Designing a minibinder against an N-acetyltransferase

The site on this N-acetyltransferase posed a mixed chemical problem. An exposed strand edge offered backbone hydrogen bonds, aromatic and aliphatic side chains lay between that strand and a helix, and charged residues lined the rim. A binder has to displace water from all of these without stranding polar groups. The structures here were computed, and every verdict on binding came from a prediction rather than a measurement.

Target sequence: MINLERHMQRVMADTGNPNLLNEIQDACRKKQAFCFGAPDAQIVLKPMVKDGIPYVLVWLGICDGCDGVARYLPEVKKLTRMSGGRWAEFHTTRKGFIRLGKRLGFERMPDDEDGFMVFRIRV

Starting minibinder, 67 residues: MEVSIYGEGYSVDLKEKEINGKKKIVLKAYKYDKNKKVIKEKTLEIDADKYTFSEIVDIALEKLKEN

Predicted structure:
């Protein structure tokens, strides 16, 4: 099991949000977000609603290895459907997802309010 | 599908199965002590596509309260 805390230092530095781990832990405690795991991966999913339509934010994704997105996308899609969500989306600063997201079937949406790239996949 | 939900002092394994043409989820709920050792384990079956994640966690935690 990957410990969420071990990987968070890099993510908080990359996003400029030193409180991110506390925010995620608080949301999970309140059952507003959920920490899922597999042997080599840990993801935090947050059910959301936009214009009355449920969806899932992939708030955090940590995987051992570069192919983790491709390996666990089917599971993220299933978890999104289980929550009643119509799509899953994530926000990232990593330019490598421009090519990988397209290859995996993600649609690139307008950047978010903080300028992060947004990728969405319908389920 | 086989995934785990992790929380403070517990975890819940979810495994989707099809039984007689109906989709079910088998929940295996675990309670841990301060040393991360399993001190209690419960298994139950729920209908797939019926519950939110919050409800699934509540069901698992309530089951763990049984003797």
């Amino acid at each position: 099991m990957i410990n969420l805390e071990r990987h968070m230092q890099r993510v908080m530095a990359d996003t400029g949000n030193p409180n991110l781990l506390n925010e995620i832990q608080d949301a999970c405690r309140k059952k507003q977000a959920f920490c899922f795991g597999a042997p080599d991966a840990q993801i935090v999913l947050k059910p959301m609603v936009k214009d009355g339509i449920p969806y899932v934010l992939v708030w955090l994704g940590i995987c051992d290895g570069c192919d983790g997105v491709a390996r666990y996308l089917p599971e993220v899609k299933k978890l999104t459907r289980m929550s009643g969500g119509r799509w899953a989306e994530f926000h990232t600063t990593r330019k490598g997802f421009i090519r990988l997201g397209k290859r995996l079937g993600f649609e690139r949406m307008p950047d978010d309010e903080d300028g992060f790239m947004v990728f969405r996949i319908r389920v | 599908m086989e995934v785990s939900i992790y929380g403070e002092g517990y975890s819940v394994d979810l495994k989707e199965k099809e039984i007689n043409g109906k989709k079910k989820i088998v929940l295996k709920a675990y309670k841990y002590d301060k040393n991360k050792k399993v001190i209690k384990e419960k298994t139950l079956e729920i209908d797939a596509d019926k519950y939110t994640f919050s409800e699934i966690v509540d069901i698992a935690l309530e089951k763990l309260k049984e003797n």

In the starting model, the binder's first strand ran along target Cys35 to Gly37. From the binder's helix, Phe53 lay against target Phe34, Phe36, Leu79, Met82 and Ser83, while Asp58 formed a salt bridge with target Lys31. All mutations below are in the binder.

1. V3I with V57W gave weaker predicted binding than the starting design. Binder Val3 had rested on target Phe36, and Val57 on target Lys31 and Phe34, but the mutant could not be placed reliably. Both side chains grew, so crowding was plausible, though neither could be blamed individually.

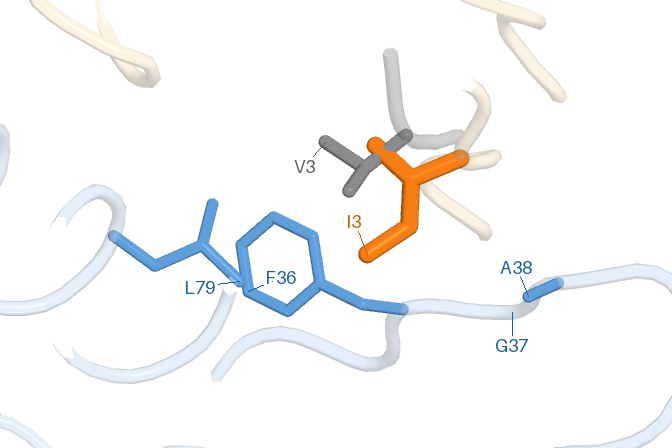
V3I beside target Phe36, Gly37, Ala38 and Leu79, with the old side chain gray, the new one orange and target residues blue. Throughout, dashed lines are the polar contacts of just the one model drawn; the text follows the consensus of the predictions, so the two can differ.

2. S4L and F53I together also weakened predicted binding, leaving no trustworthy pose. Binder Ser4 had made a backbone hydrogen bond with target Gly37, which leucine could in principle keep. Replacing the broad ring of binder Phe53 with a shorter, branched side chain seemed the likelier cause.

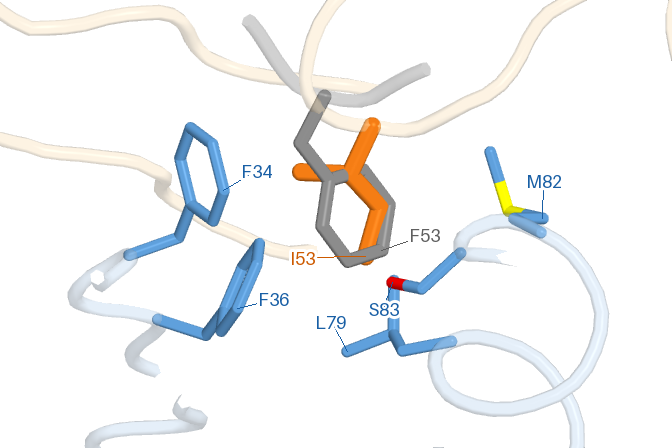
F53I among target Phe34, Phe36, Leu79, Met82 and Ser83.

3. With E16Q and D58N, predicted binding was weaker and the placement uncertain. Binder Glu16 had only grazed target Lys78, whereas Asp58 had paired with target Lys31. Amides preserve shape but remove charge, so attraction to those lysines may have been lost.

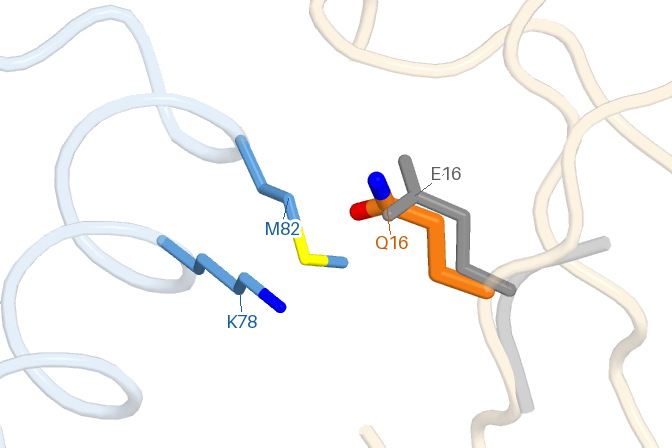
E16Q near target Lys78 and Met82.

4. E2L plus S54A strengthened predicted binding, and this became the best design so far. Binder Glu2 had brushed target Glu75, while Leu2 found no steady partner. Ala54, like the serine before it, lightly touched target Lys31 and Phe34, and binder Glu8 gained packing against target Arg29. Removing an acid near another acid may have helped, but the contacts explained little.

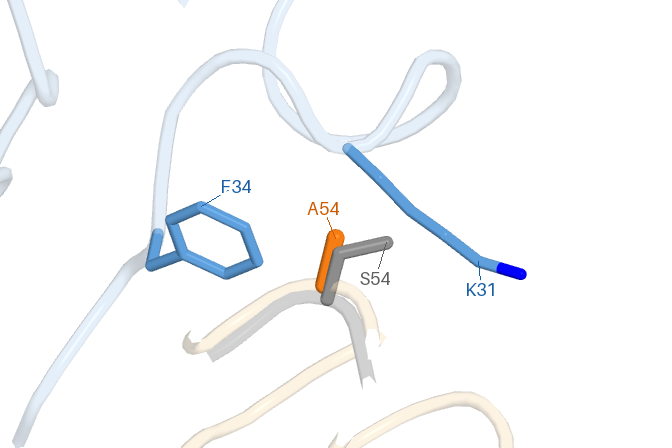
S54A next to target Lys31 and Phe34.

5. A29I left predicted binding about the same and was not kept. Neither alanine nor isoleucine at this position in the binder's third strand made steady contact with the target.

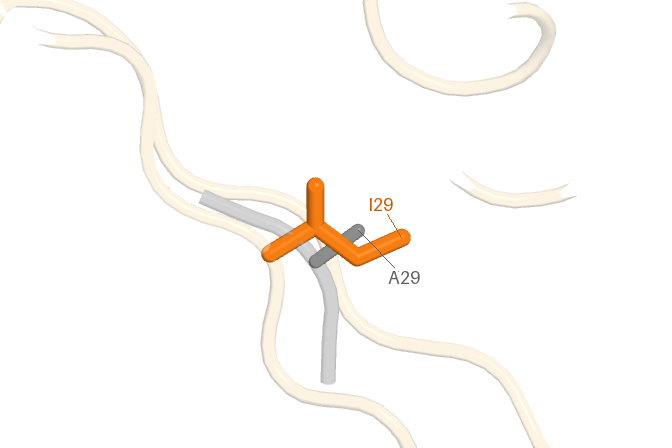
A29I, with no target residue close enough to draw.

6. Predicted binding became far stronger with S4M and A60S, making this the best design so far. Binder position 4 exchanged its backbone hydrogen bond to target Gly37 for methionine packing against target Phe34 and Phe36; position 60 had no steady contact before or after. The pose shifted, and binder Leu2 settled against target Phe36, Gly37 and Ile43. Meanwhile, binder Met1 lost target Lys78, Ile5 lost target Phe36, and Tyr6 lost target Met1. A flexible, nonpolar methionine suits aromatic faces and probably drove the change, although it was never tested alone.

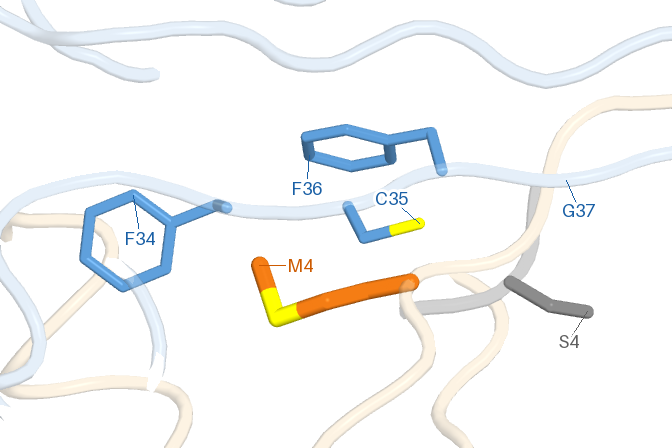
S4M beside target Phe34, Cys35, Phe36 and Gly37.

7. Y6L made predicted binding far stronger and was carried forward. In the shifted pose, neither tyrosine nor leucine here held a steady target contact. Elsewhere, binder Ile5 gained packing with target Cys35 and Phe53 with target Met82, while Glu16 lost its contact with target Lys78. The effect seemed indirect, perhaps a better seating of the first strand.

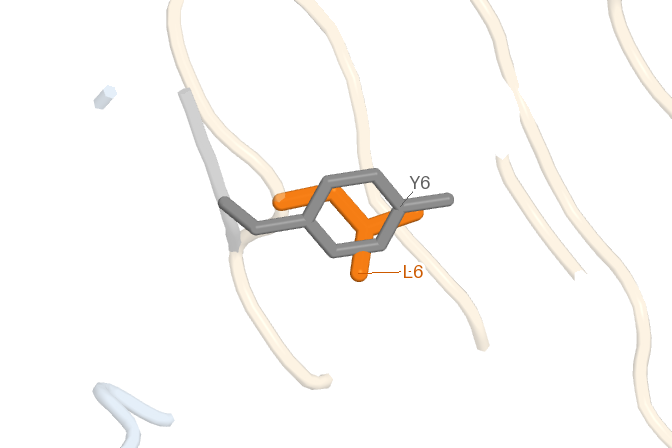
Y6L, with no target residue near enough to be shown.

8. M1P with V3R made no real difference to predicted binding, so the best design so far stood. Proline skimmed target Gly37, Ala38 and Glu75 just as binder Met1 had. Binder Val3 by now supplied the backbone hydrogen bond to target Gly37, and arginine preserved it.

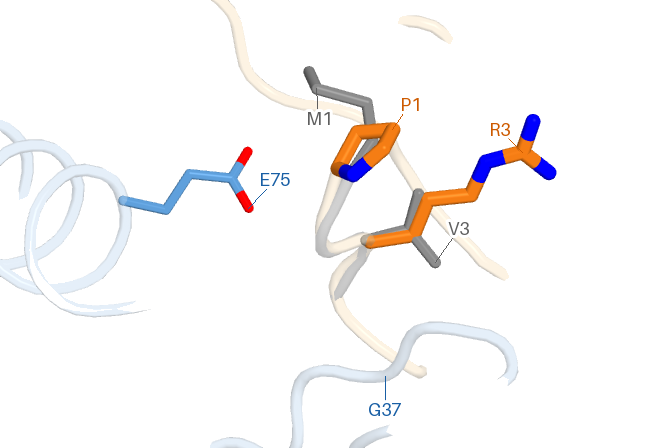
V3R and M1P near target Gly37 and Glu75.

9. D49G weakened predicted binding. Binder Asp49 had no steady target partner, and the glycine made only slight contact with target Met82, which binder Phe53 no longer packed against. Glycine may have loosened the loop leading into the binder's helix.

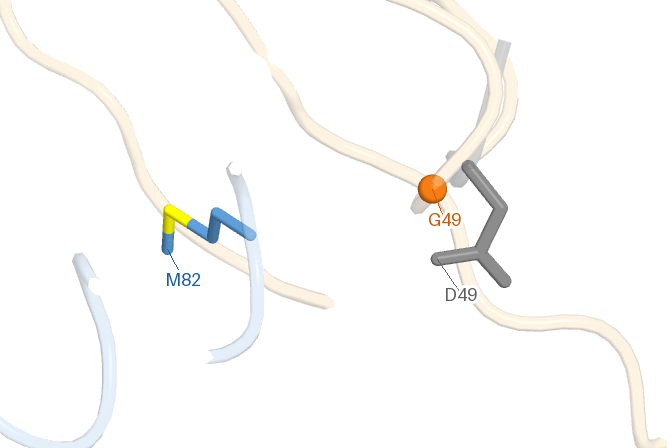
D49G near target Met82.

10. Combining Y51H with F53L gave weaker predicted binding. Histidine grazed target Met82 as tyrosine had. Binder Leu53, however, kept only target Phe34 and Ser83, giving up Phe36, Leu79 and Met82. That pointed to position 53 as the probable cause.

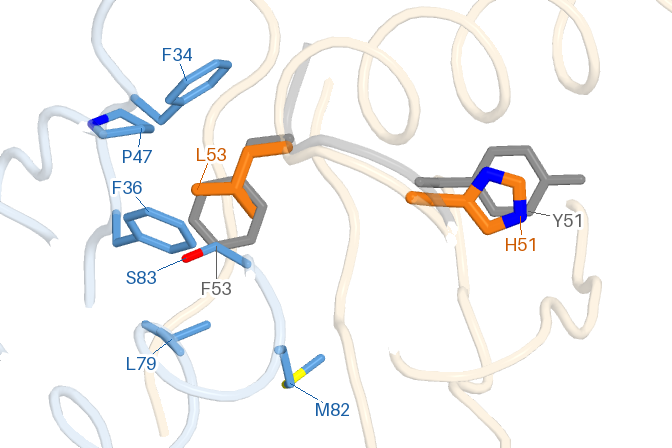
F53L and Y51H with target Phe34, Phe36, Pro47, Leu79, Met82 and Ser83.

11. On its own, F53L made predicted binding far weaker. Contacts with target Phe36, Leu79 and Met82 again disappeared, and binder Met4 also lost target Phe34. Being hydrophobic was apparently not enough: leucine seemed too small to span from the target's strand to its helix as the flat ring did.

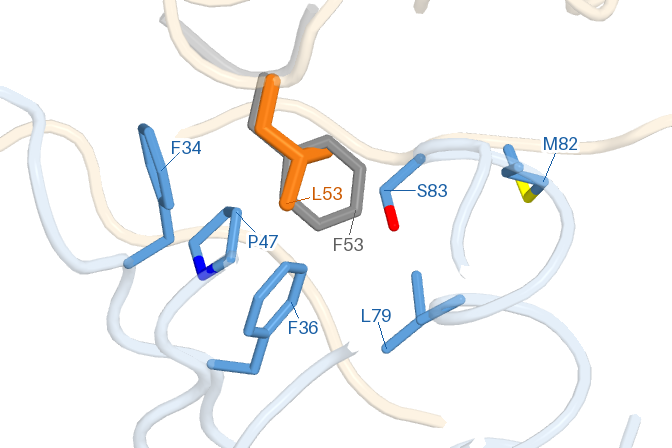
F53L amid target Phe34, Phe36, Pro47, Leu79, Met82 and Ser83.

12. I5H paired with F53L was predicted to bind more weakly than the best design so far. Binder His5 retained the backbone hydrogen bond to target Cys35 but lost isoleucine's packing there, and Leu53 again reached only target Phe34 and Ser83. The contacts did not explain why both double mutants suffered less than F53L alone.

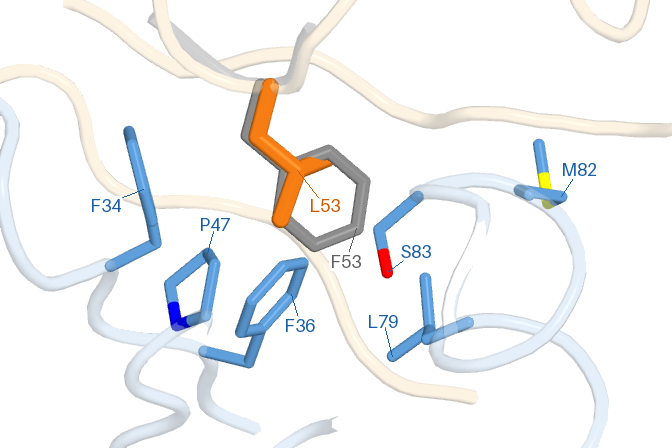
F53L facing target Phe34, Phe36, Pro47, Leu79, Met82 and Ser83.

13. L2K and L14I produced far weaker predicted binding. Binder Leu2 had nestled against target Phe36, Gly37, Ile43, Tyr72 and Glu75, with a backbone hydrogen bond to Glu75. Lysine merely brushed Gly37 and Glu75, whereas binder Ile14 kept leucine's contact with target Met82. The likelier culprit was a charge entering a largely nonpolar pocket, even with an acid nearby.

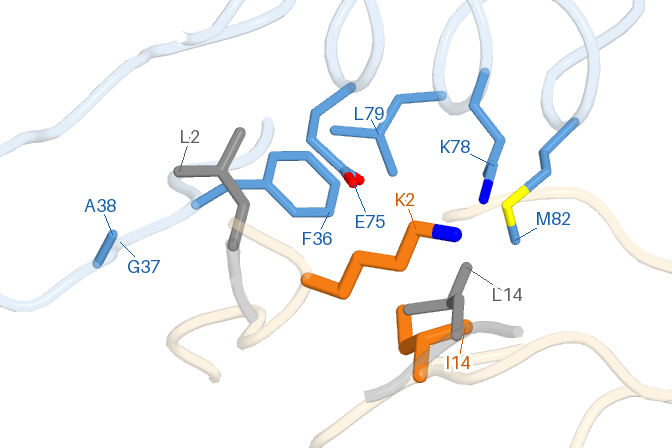
L2K and L14I near target Phe36, Gly37, Glu75, Leu79 and Met82.

14. Predicted binding was essentially unchanged by K15E, which was not kept. Binder Lys15 had lightly touched target Met82, and the glutamate formed a salt bridge with target Lys78. Exposed ion pairs compete with water, which may explain why this one added so little.

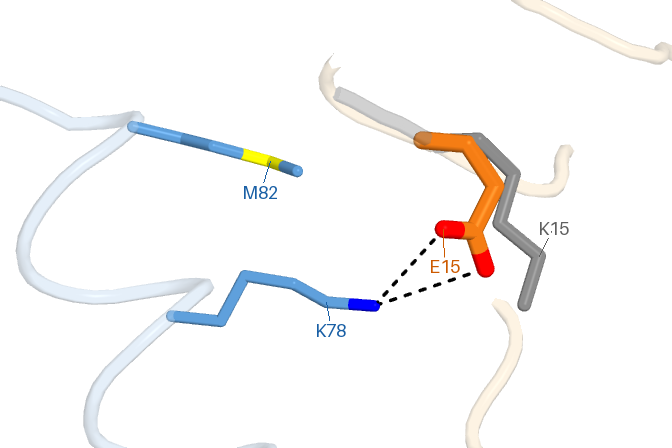
K15E beside target Lys78 and Met82.

15. F53K left predicted binding far weaker, with no dependable pose. Binder Phe53 had covered the patch around target Phe34, Phe36, Leu79 and Met82. Lysine's thin chain presumably could not fill that space, and its charge would be costly to bury.

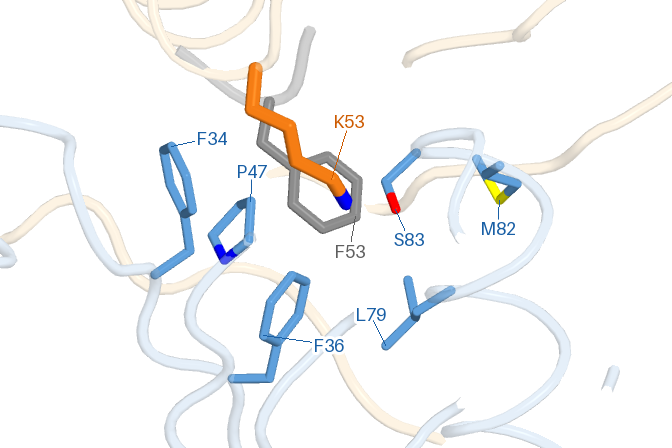
F53K among target Phe34, Phe36, Pro47, Leu79, Met82 and Ser83.

16. Y51H alone neither strengthened nor weakened predicted binding appreciably, and was set aside. Both rings made only glancing contact with target Met82. This supported F53L as the source of the loss in design 10.

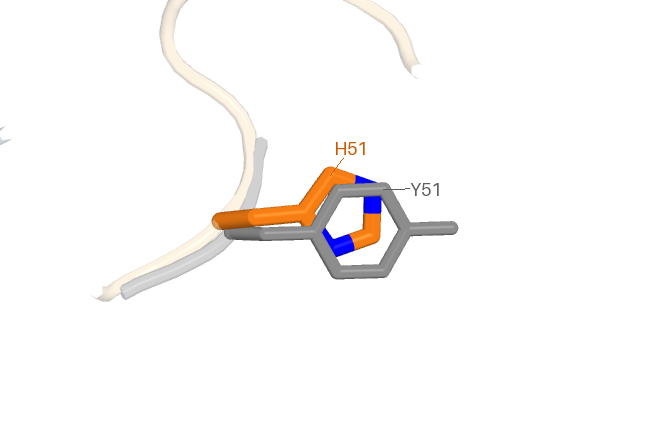
Y51H, with no target residue within drawing range.

17. For M4S with E16R, predicted binding was far weaker and the binder's position unresolved. Binder Met4 had lain on target Phe34 and Phe36, while Glu16 had formed a salt bridge with target Arg81 and touched Met82. Serine offered little nonpolar surface, and arginine would face a like charge, so either could have done the damage.

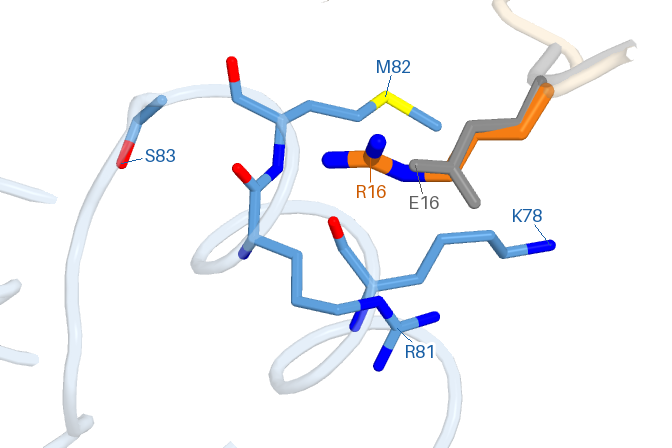
E16R near target Lys78, Arg81, Met82 and Ser83, with the variant laid onto the earlier design's pose.

18. L2Y and E8R led to far weaker predicted binding. Binder Tyr2 still contacted target Phe36, Ile43, Tyr72 and Glu75 and added Leu79, but lost Gly37 and the backbone hydrogen bond to Glu75. Binder position 8 had no steady contact either way. The larger ring may have displaced the backbone, though an effect of the charge reversal could not be excluded.

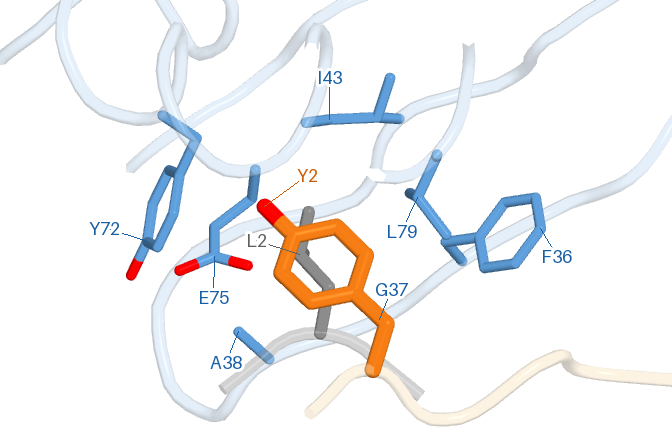
L2Y among target Phe36, Gly37, Ile43, Tyr72, Glu75 and Leu79.

19. V3R by itself left predicted binding about where it was and was not adopted. Arginine kept valine's hydrogen bond to target Gly37, as in design 8, consistent with a position that worked through its backbone.

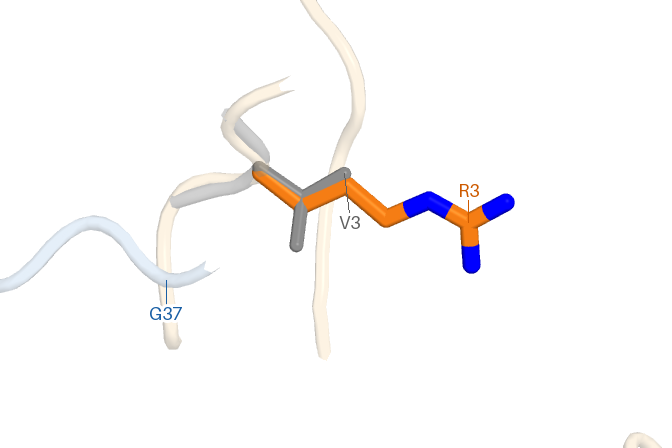
V3R next to target Gly37.

The best overall was design 7, carrying E2L, S4M, Y6L, S54A and A60S. Its predicted binding was far stronger than that of the starting design, and its interface was modelled with confidence.

Final sequence: MLVMILGEGYSVDLKEKEINGKKKIVLKAYKYDKNKKVIKEKTLEIDADKYTFAEIVDISLEKLKEN

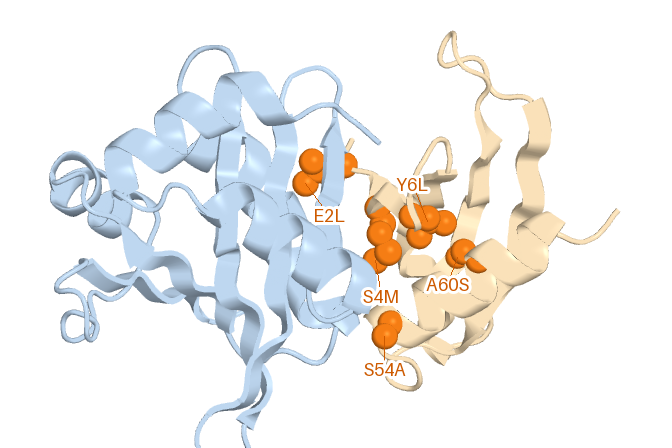
The final complex, with the target pale blue, the binder pale orange and side chains that differ from the start as orange spheres.

For this target, the predictions favored a strand paired along the exposed edge, with shape-matched nonpolar side chains beside it. The clearest preference was phenylalanine at binder position 53, bridging target Phe34 and Phe36 to Leu79 and Met82. The models also favored leucine at binder position 2, by target Ile43 and Tyr72, and methionine at 4, on the target's phenylalanines, though both were judged from paired mutations. Binder positions 3 and 5 supplied backbone hydrogen bonds to target Gly37 and Cys35, and leucine at 6 was preferred to tyrosine without steadily touching the target.

Around that core, binder Leu14 and Ile25 covered target Met82, Ala54 met target Lys31, and Val57 met target Phe34. The acids at binder positions 16 and 58 paired with target Arg81 and Lys31 and appeared worth keeping, while an extra salt bridge from position 15 brought no predicted gain. The predictions argued against aliphatic or charged replacements for binder Phe53 and against glycine at 49, and more tentatively against lysine or tyrosine at 2, serine at 4 and a positive charge at 16.